# Refining a minibinder against a nucleoside deaminase

The target is a nucleoside deaminase from Verrucomicrobiales, and the sequence used may be just one domain of the protein.

Target sequence: MVVKDGEIVGEGHNRVVATNDPTAHGEVVAIRDACSRLGAFSLAGCEIYTTGEPCPMCLGAIHWARIGRIYYGFGISDAAGIGFDDREFYRQFTLPLEERDVPITESSSGEAKLLLAEYLALPNRVAY

Starting design, a minibinder of 91 residues: MSVVEKVKEFIIRVARSYMSEEDRYDEIRDNLDDDDFRDDIESMSRDDVRQLVRDIHREYRDDDDVVKAFAPFLFVASPAFGNITFVLPRH

Computed backbone of the complex, before any changes:
């Protein structure tokens, strides 16, 4: 697909309540829409315009999409009460694993490591 | 003059003013309280909003003052435009 300079290739708005999907923030929806329209899993060479500073989930989605620049109008800290969850989630990611609210347990085995080695050796795998 | 051009000219005027970022935010909000400007914003179709975003992106994406005025405009105008997110190619 050839994408014209200055053309909108994806758009979205919050659909969390409408679809019962806690990940359906406007940024995630717009990324999914853009990838669907382009038939690709990379938005390298794209930029994103959004109304508020991305929460940690949306920022991660933007990174996975390879989007090169973010424009947003309102920071997480700018209004009382807005973005309390976003700020707390950012704080959680700064903590050592053992101090986070959601427990994380590492469980590893020699067999799992062998399966990973087999996967990495596949000649047909697509890196992303 | 089209509503898209009127709104674009407003954003550029705010960007070229000698204002702090807080003062720009307040200026945008005060103009949205003006009945004539609010009517213009509320008259914009979804295609008008898309055109405004394309124009700012194409012509001004590397102009810090314009981008700094446009980004808070998207937030302050969101009751009229809806909460929207757009993805565009850099070029």

All structures and outcomes here come from a structural model, so they are plausible predictions that no experiment has checked.

The binder's C-terminal strand, T85 to P89, lies between two target strands. Its backbone hydrogen-bonds to target V9, G10 and G12 on one side and to E47 and Y49 on the other, while binder T85 and V87 reach the target helix around A30. Binder helix 4 lies across target I8, E11 and Y49, and helix 5 covers target Y49 and the stretch from Y71 to F74.

Each variant is built on the best design so far and compared with it.

## R90L

Binder R90 sits in the loop just after the strand. It forms a salt bridge with target E47 and a backbone hydrogen bond with target G45.

Leucine here is predicted to diminish binding, and the model can no longer place the binder reliably. Leucine could still make the backbone bond, so the loss of the positive charge beside E47 is the likelier cause.

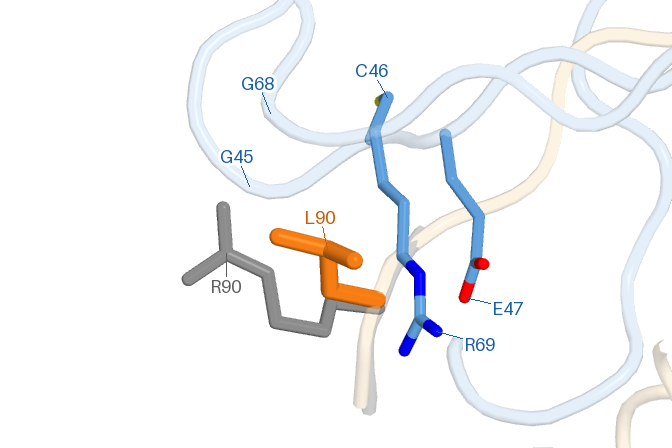
R90L near target G45, C46 and E47, with the old side chain in gray, the new one in orange and target residues in blue. Only one of the repeated predictions is pictured each time, with dashes for its possible hydrogen bonds; the text counts only contacts that most of the models share.

## F70Y/F75P/F86W

In binder helix 5, F70 rests against target Y49, and F75 against target G73 and F74. On the binder strand, F86 contacts target I8 and E11 and pairs its backbone with Y49.

The variant ranks lower, with no dependable bound structure. Proline may distort the helix, and the two enlarged rings may crowd their sites, but the three effects cannot be separated.

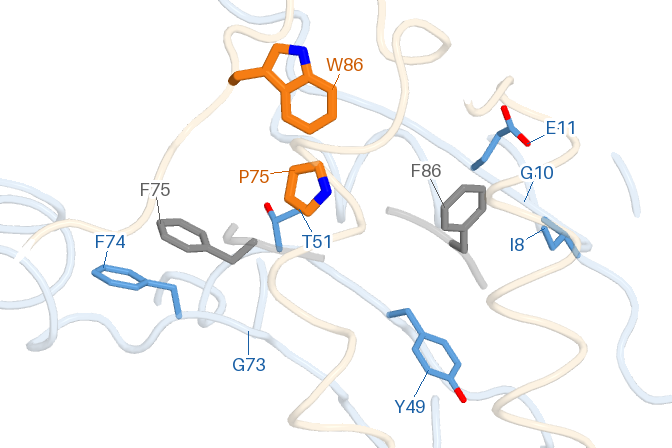
F86W and F75P, with the variant laid onto the earlier design's pose, near target I8, E11, Y49, G73 and F74.

## R50W/F86L/H91A

Binder R50, in helix 4, touches target I8 and forms a salt bridge with target E11. Binder F86 meets the same two residues, and the terminal H91 hydrogen-bonds to target D5 through the backbone.

By the model, this variant is less likely to bind, and its position on the target is uncertain. Removing a charge and shrinking a ring at the same patch could be costly, though no single change is isolated.

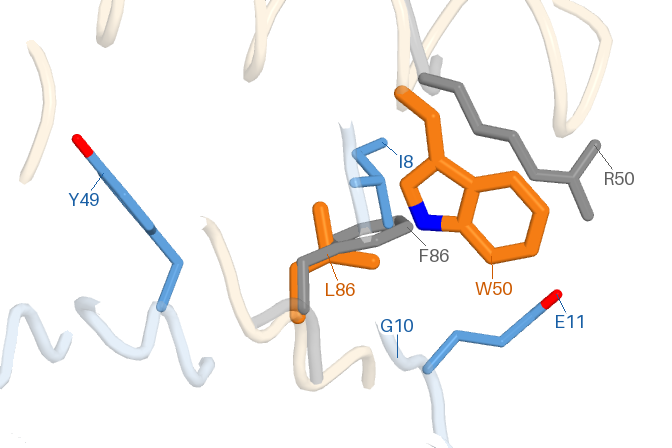
F86L and R50W beside target I8, G10, E11 and Y49.

## I12V/M44F/V67I

Binder I12, in helix 1, and M44, in a loop, have no lasting contact with the target. Binder V67, in helix 5, touches target Y71.

The ranking is essentially unchanged, and the changes are not kept. I67 still touches Y71, while V12 and F44 stay clear of the target. Elsewhere, binder Y25 and V53 pick up contacts with target F74 and Y49, and binder P89 loses target V3. A slightly larger nonpolar side chain at 67 seems to do much the same job as valine.

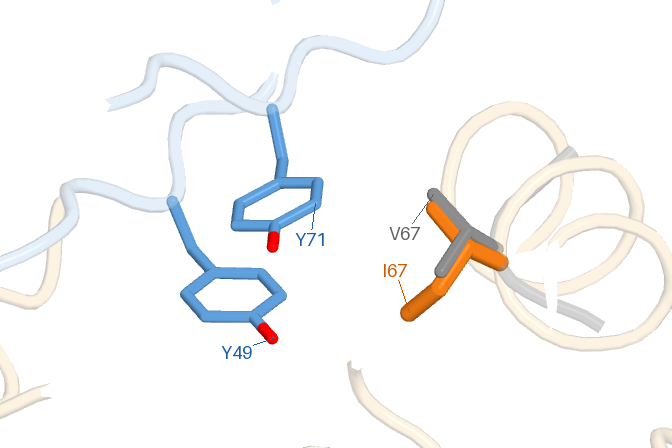
V67I beside target Y49 and Y71.

## R46Q/I84Y/P89T

Binder R46, in helix 4, only grazes target E11. Binder I84, just before the strand, brushes target G12 and Y49 to T51. At the strand's far end, P89 rests on target V3 and V9.

This variant ranks about level with the best design so far and is set aside. Q46 remains marginal, Y84 lies against target E11, G12 and H13, and T89 hydrogen-bonds to the backbone of target K4, G6 and E7. Threonine has the hydroxyl and backbone NH that proline lacks, but the new bonds may merely offset the nonpolar contacts given up.

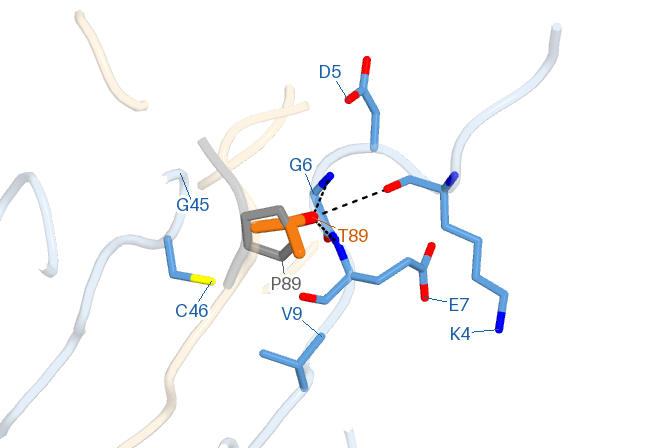
P89T among target K4, D5, G6, E7 and V9.

## R61L/F86L/R90M

Binder R61, in the loop after helix 4, makes a hydrogen bond to target R69 that involves the backbone. Binder F86 covers target I8 and E11, and R90 pairs with target E47.

The combination ranks worse, and the model settles on no clear binding mode. Like leucine earlier, methionine at 90 cannot form the salt bridge, which fits a need for that charge. The other two changes could also contribute.

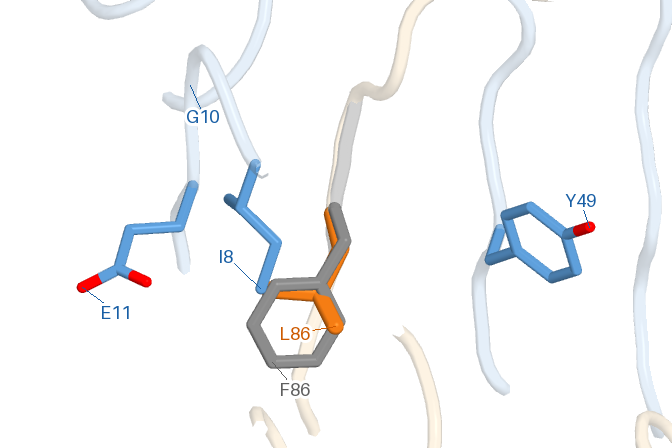
F86L beside target I8, G10, E11 and Y49.

## I84H

Binder I84, at the entrance to the strand, has only faint contact with target G12, Y49, T50 and T51.

With histidine, the binder is less likely to bind, by the model, and its placement becomes unreliable. The contacts do not explain this. Size alone is a poor explanation, since the larger tyrosine was tolerated here, albeit alongside other changes.

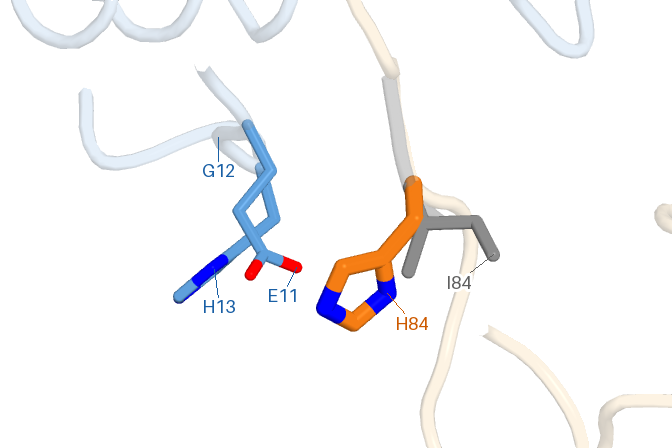
I84H near target E11, G12 and H13.

## F75D

The ring of binder F75 lies against G73 and F74 in a target loop.

Aspartate is predicted to diminish binding and leaves no trustworthy model of the complex. A short, charged side chain probably cannot replace a ring on this nonpolar surface, and it may also be repelled by the nearby target D78.

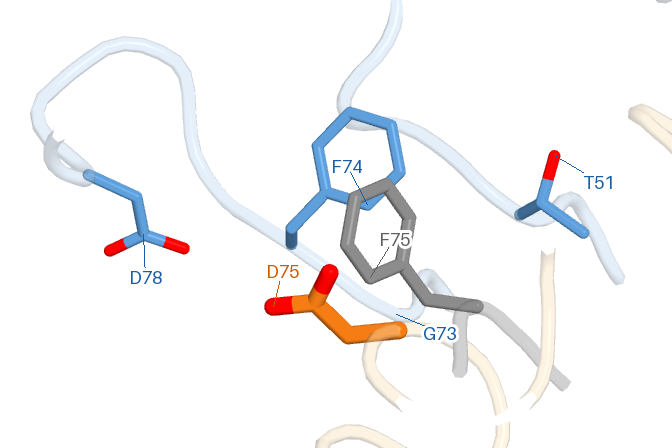
F75D near target T51, G73, F74 and D78.

## F70I

Binder F70 leans from helix 5 onto target Y49, which is also contacted by binder H57, L74 and L88.

Isoleucine is predicted to boost binding greatly, and this variant becomes the best design so far. I70 still touches Y49, but its neighbors rearrange. Binder V67 moves from target Y71 to Y49, binder H57 switches its hydrogen bond from Y49 to target E47, and binder R29 gains a salt bridge with target D78. The smaller side chain may relieve crowding around Y49 and let the helices settle more closely.

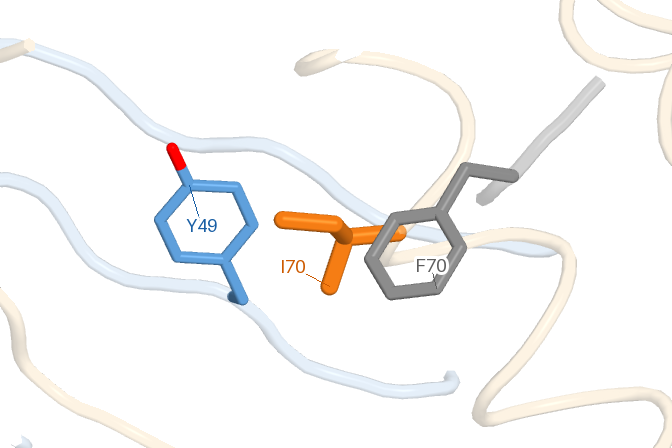
F70I against target Y49.

## D64E

Binder D64, early in helix 5, has no stable contact with the target in the F70I design.

Glutamate ranks lower and is dropped. The longer side chain does reach the target, forming a salt bridge with R69 and a hydrogen bond with Y71. Meanwhile, binder H91 loses its contacts with target E47 and Y71. That loss may offset the gain, and the result shows that a new salt bridge does not guarantee a better design.

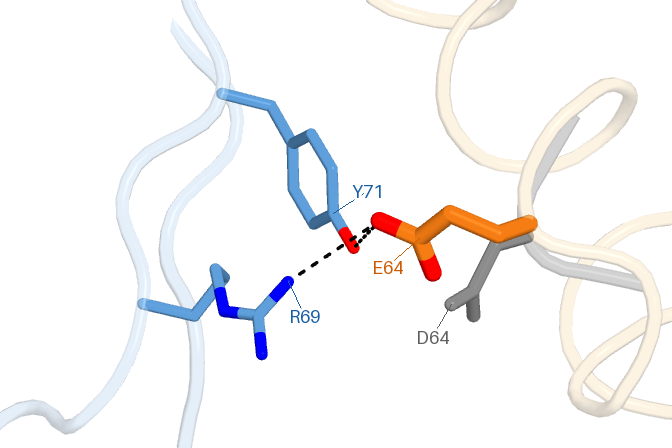
D64E beside target R69 and Y71.

## E21R

Binder E21 lies in a loop and makes no steady contact with the target.

Reversing its charge gives a variant that ranks worse. R21 does not engage the target either. Small shifts appear elsewhere, including binder H91 again leaving target E47 and Y71, but the contacts offer no direct explanation.

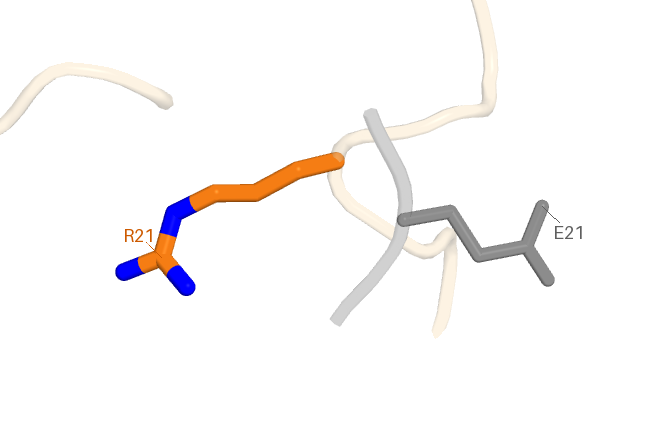
E21R, with no target residue close enough to be drawn.

## V67K/K68E/P72I

All three positions are in binder helix 5. V67 now touches target Y49, K68 lies against target Y71, and P72 just brushes target G73.

By the model, the variant is more likely to bind, and all three changes are carried forward with F70I. K67 forms a salt bridge with target E47 while lying along Y49 and Y71. E68 makes little contact with Y71, and I72 sits more fully against G73.

Elsewhere, binder D64 gains a salt bridge with target R69, and binder H57 returns its hydrogen bond to target Y49. The bridge from binder R29 to target D78 and the contact from binder L74 to Y49 are lost. Lysine plausibly suits this site because its carbon chain can line the tyrosines while its tip reaches an acid, and replacing proline may steady the helix. The credit belongs to the set as a whole.

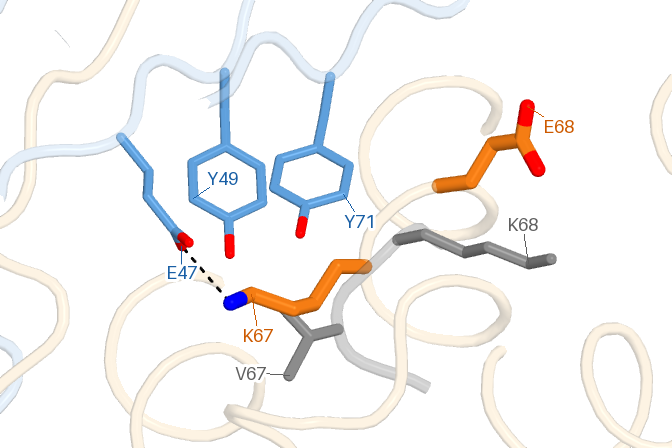
V67K and K68E near target E47, Y49 and Y71.

## Y25R

Binder Y25, in helix 2, makes only glancing contact with target G73.

Arginine ranks higher, so it joins the best design so far. R25 lies against target Y72 and hydrogen-bonds to its backbone. The long, flexible side chain probably reaches a backbone carbonyl that tyrosine could not. Binder D26 also comes close to target D78, a pairing of like charges that the added positive charge may soften.

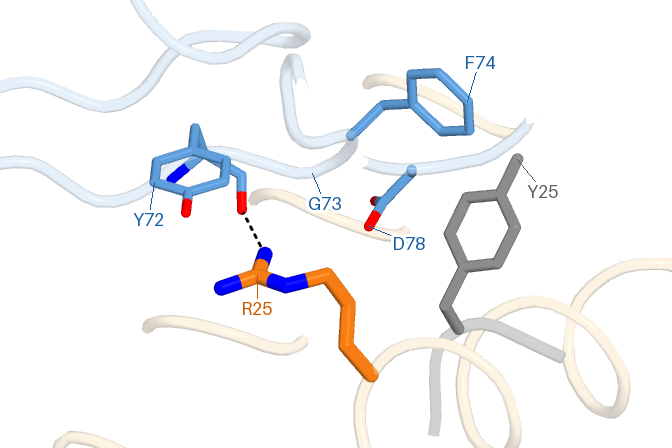
Y25R, with the old binder laid onto the new pose, near target Y72, G73, F74 and D78.

## R25A/T85N/F86W

Binder R25 holds the backbone of target Y72. Binder T85 nestles among target G26, E27, A30, I48 and T50, hydrogen-bonding to T50 and pairing its backbone with target G12. Its neighbor F86 covers target I8 and E11.

This variant ranks far worse, and the model cannot dock it convincingly. Alanine cannot make arginine's hydrogen bond, asparagine may fit threonine's pocket poorly, and tryptophan may be too bulky. Any of these could contribute.

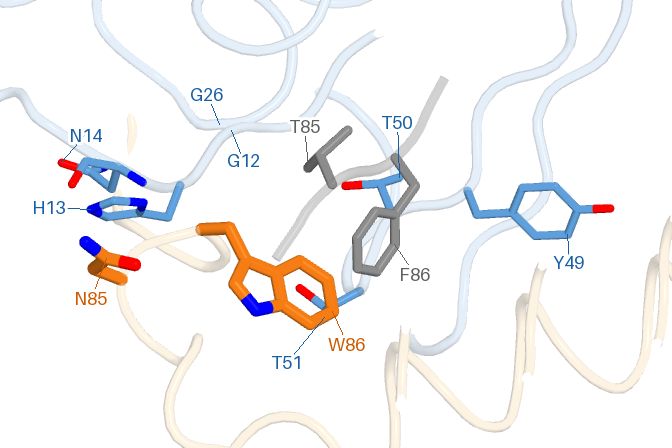
T85N and F86W, with the variant laid onto the earlier design's pose, near target G12, G26, Y49 and T50.

## R25Y/T85I/L88K

Binder R25 contacts target Y72, and T85 hydrogen-bonds to target T50. Further along the binder strand, L88 touches target E7, I8 and Y49 and pairs its backbone with E47.

The changes are predicted to diminish binding sharply, and no well-defined complex emerges. Earlier designs docked with tyrosine at 25, so suspicion falls mainly on the strand. Isoleucine lacks threonine's hydroxyl, and lysine brings a charge into a largely nonpolar contact, though neither is tested alone.

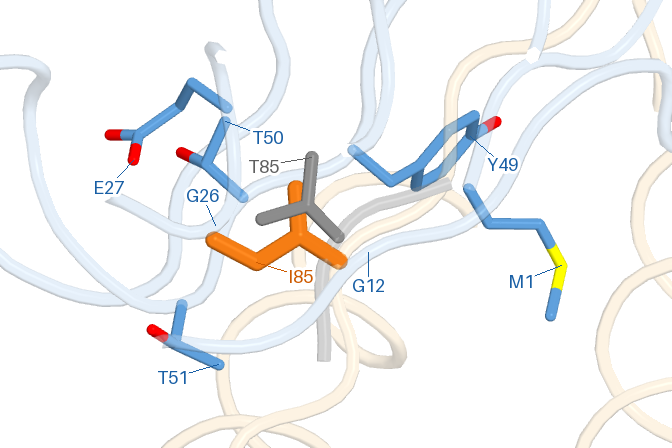
T85I among target G12, G26, E27, Y49 and T50.

## D64K

In the best design so far, binder D64 forms a salt bridge with target R69 and a hydrogen bond with target Y71.

Lysine leaves the ranking about where it was, and aspartate stays. K64 touches R69, bringing two positive charges together, and the Y71 contacts disappear. Along with the D64E result, this suggests that the salt bridge here contributes little.

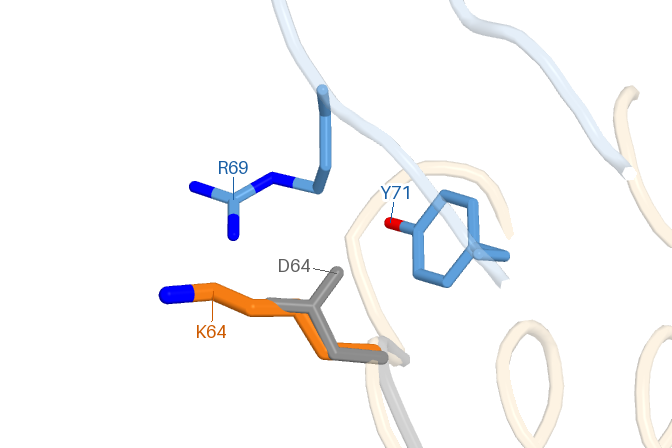
D64K beside target R69 and Y71.

## The final design

The best design overall carries Y25R, V67K, K68E, F70I and P72I. It ranks far higher than the starting design, and the model is confident in its interface, which again includes the salt bridge from binder R29 to target D78.

Final sequence: MSVVEKVKEFIIRVARSYMSEEDRRDEIRDNLDDDDFRDDIESMSRDDVRQLVRDIHREYRDDDDVKEAIAIFLFVASPAFGNITFVLPRH

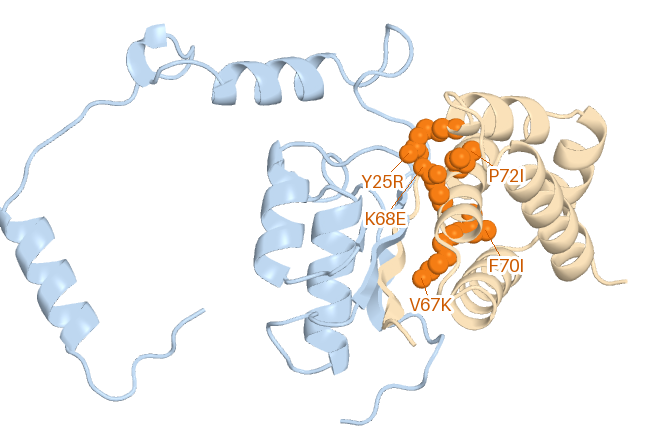
The whole final complex, with the target in pale blue, the binder in pale orange and the side chains that differ from the start as orange spheres.

## What this target wants from a binder

The predictions favor a binder strand that pairs with target V9 to G12 on one side and E47 to Y49 on the other. They favor keeping the small, hydroxyl-bearing T85 beside target T50, with nonpolar F86, V87 and L88 following it. Every variant altering 85, 86 or 88 ranks lower, although each also carries other changes.

Around the strand, the model prefers the compact, nonpolar isoleucine at binder 70 against target Y49, a ring at 75 against target G73 and F74, and arginine at 25 reaching the backbone of target Y72. It favors positive charge near target E47, from binder R90 and probably K67, the latter supported only together with E68 and I72. Binder R50 keeps a similar pairing with target E11.

The changes to avoid, by these predictions, are a nonpolar residue at binder 90, an acid at 75, histidine at 84 and arginine at 21. Reaching for target R69 with a longer acid at binder 64 brings no predicted benefit.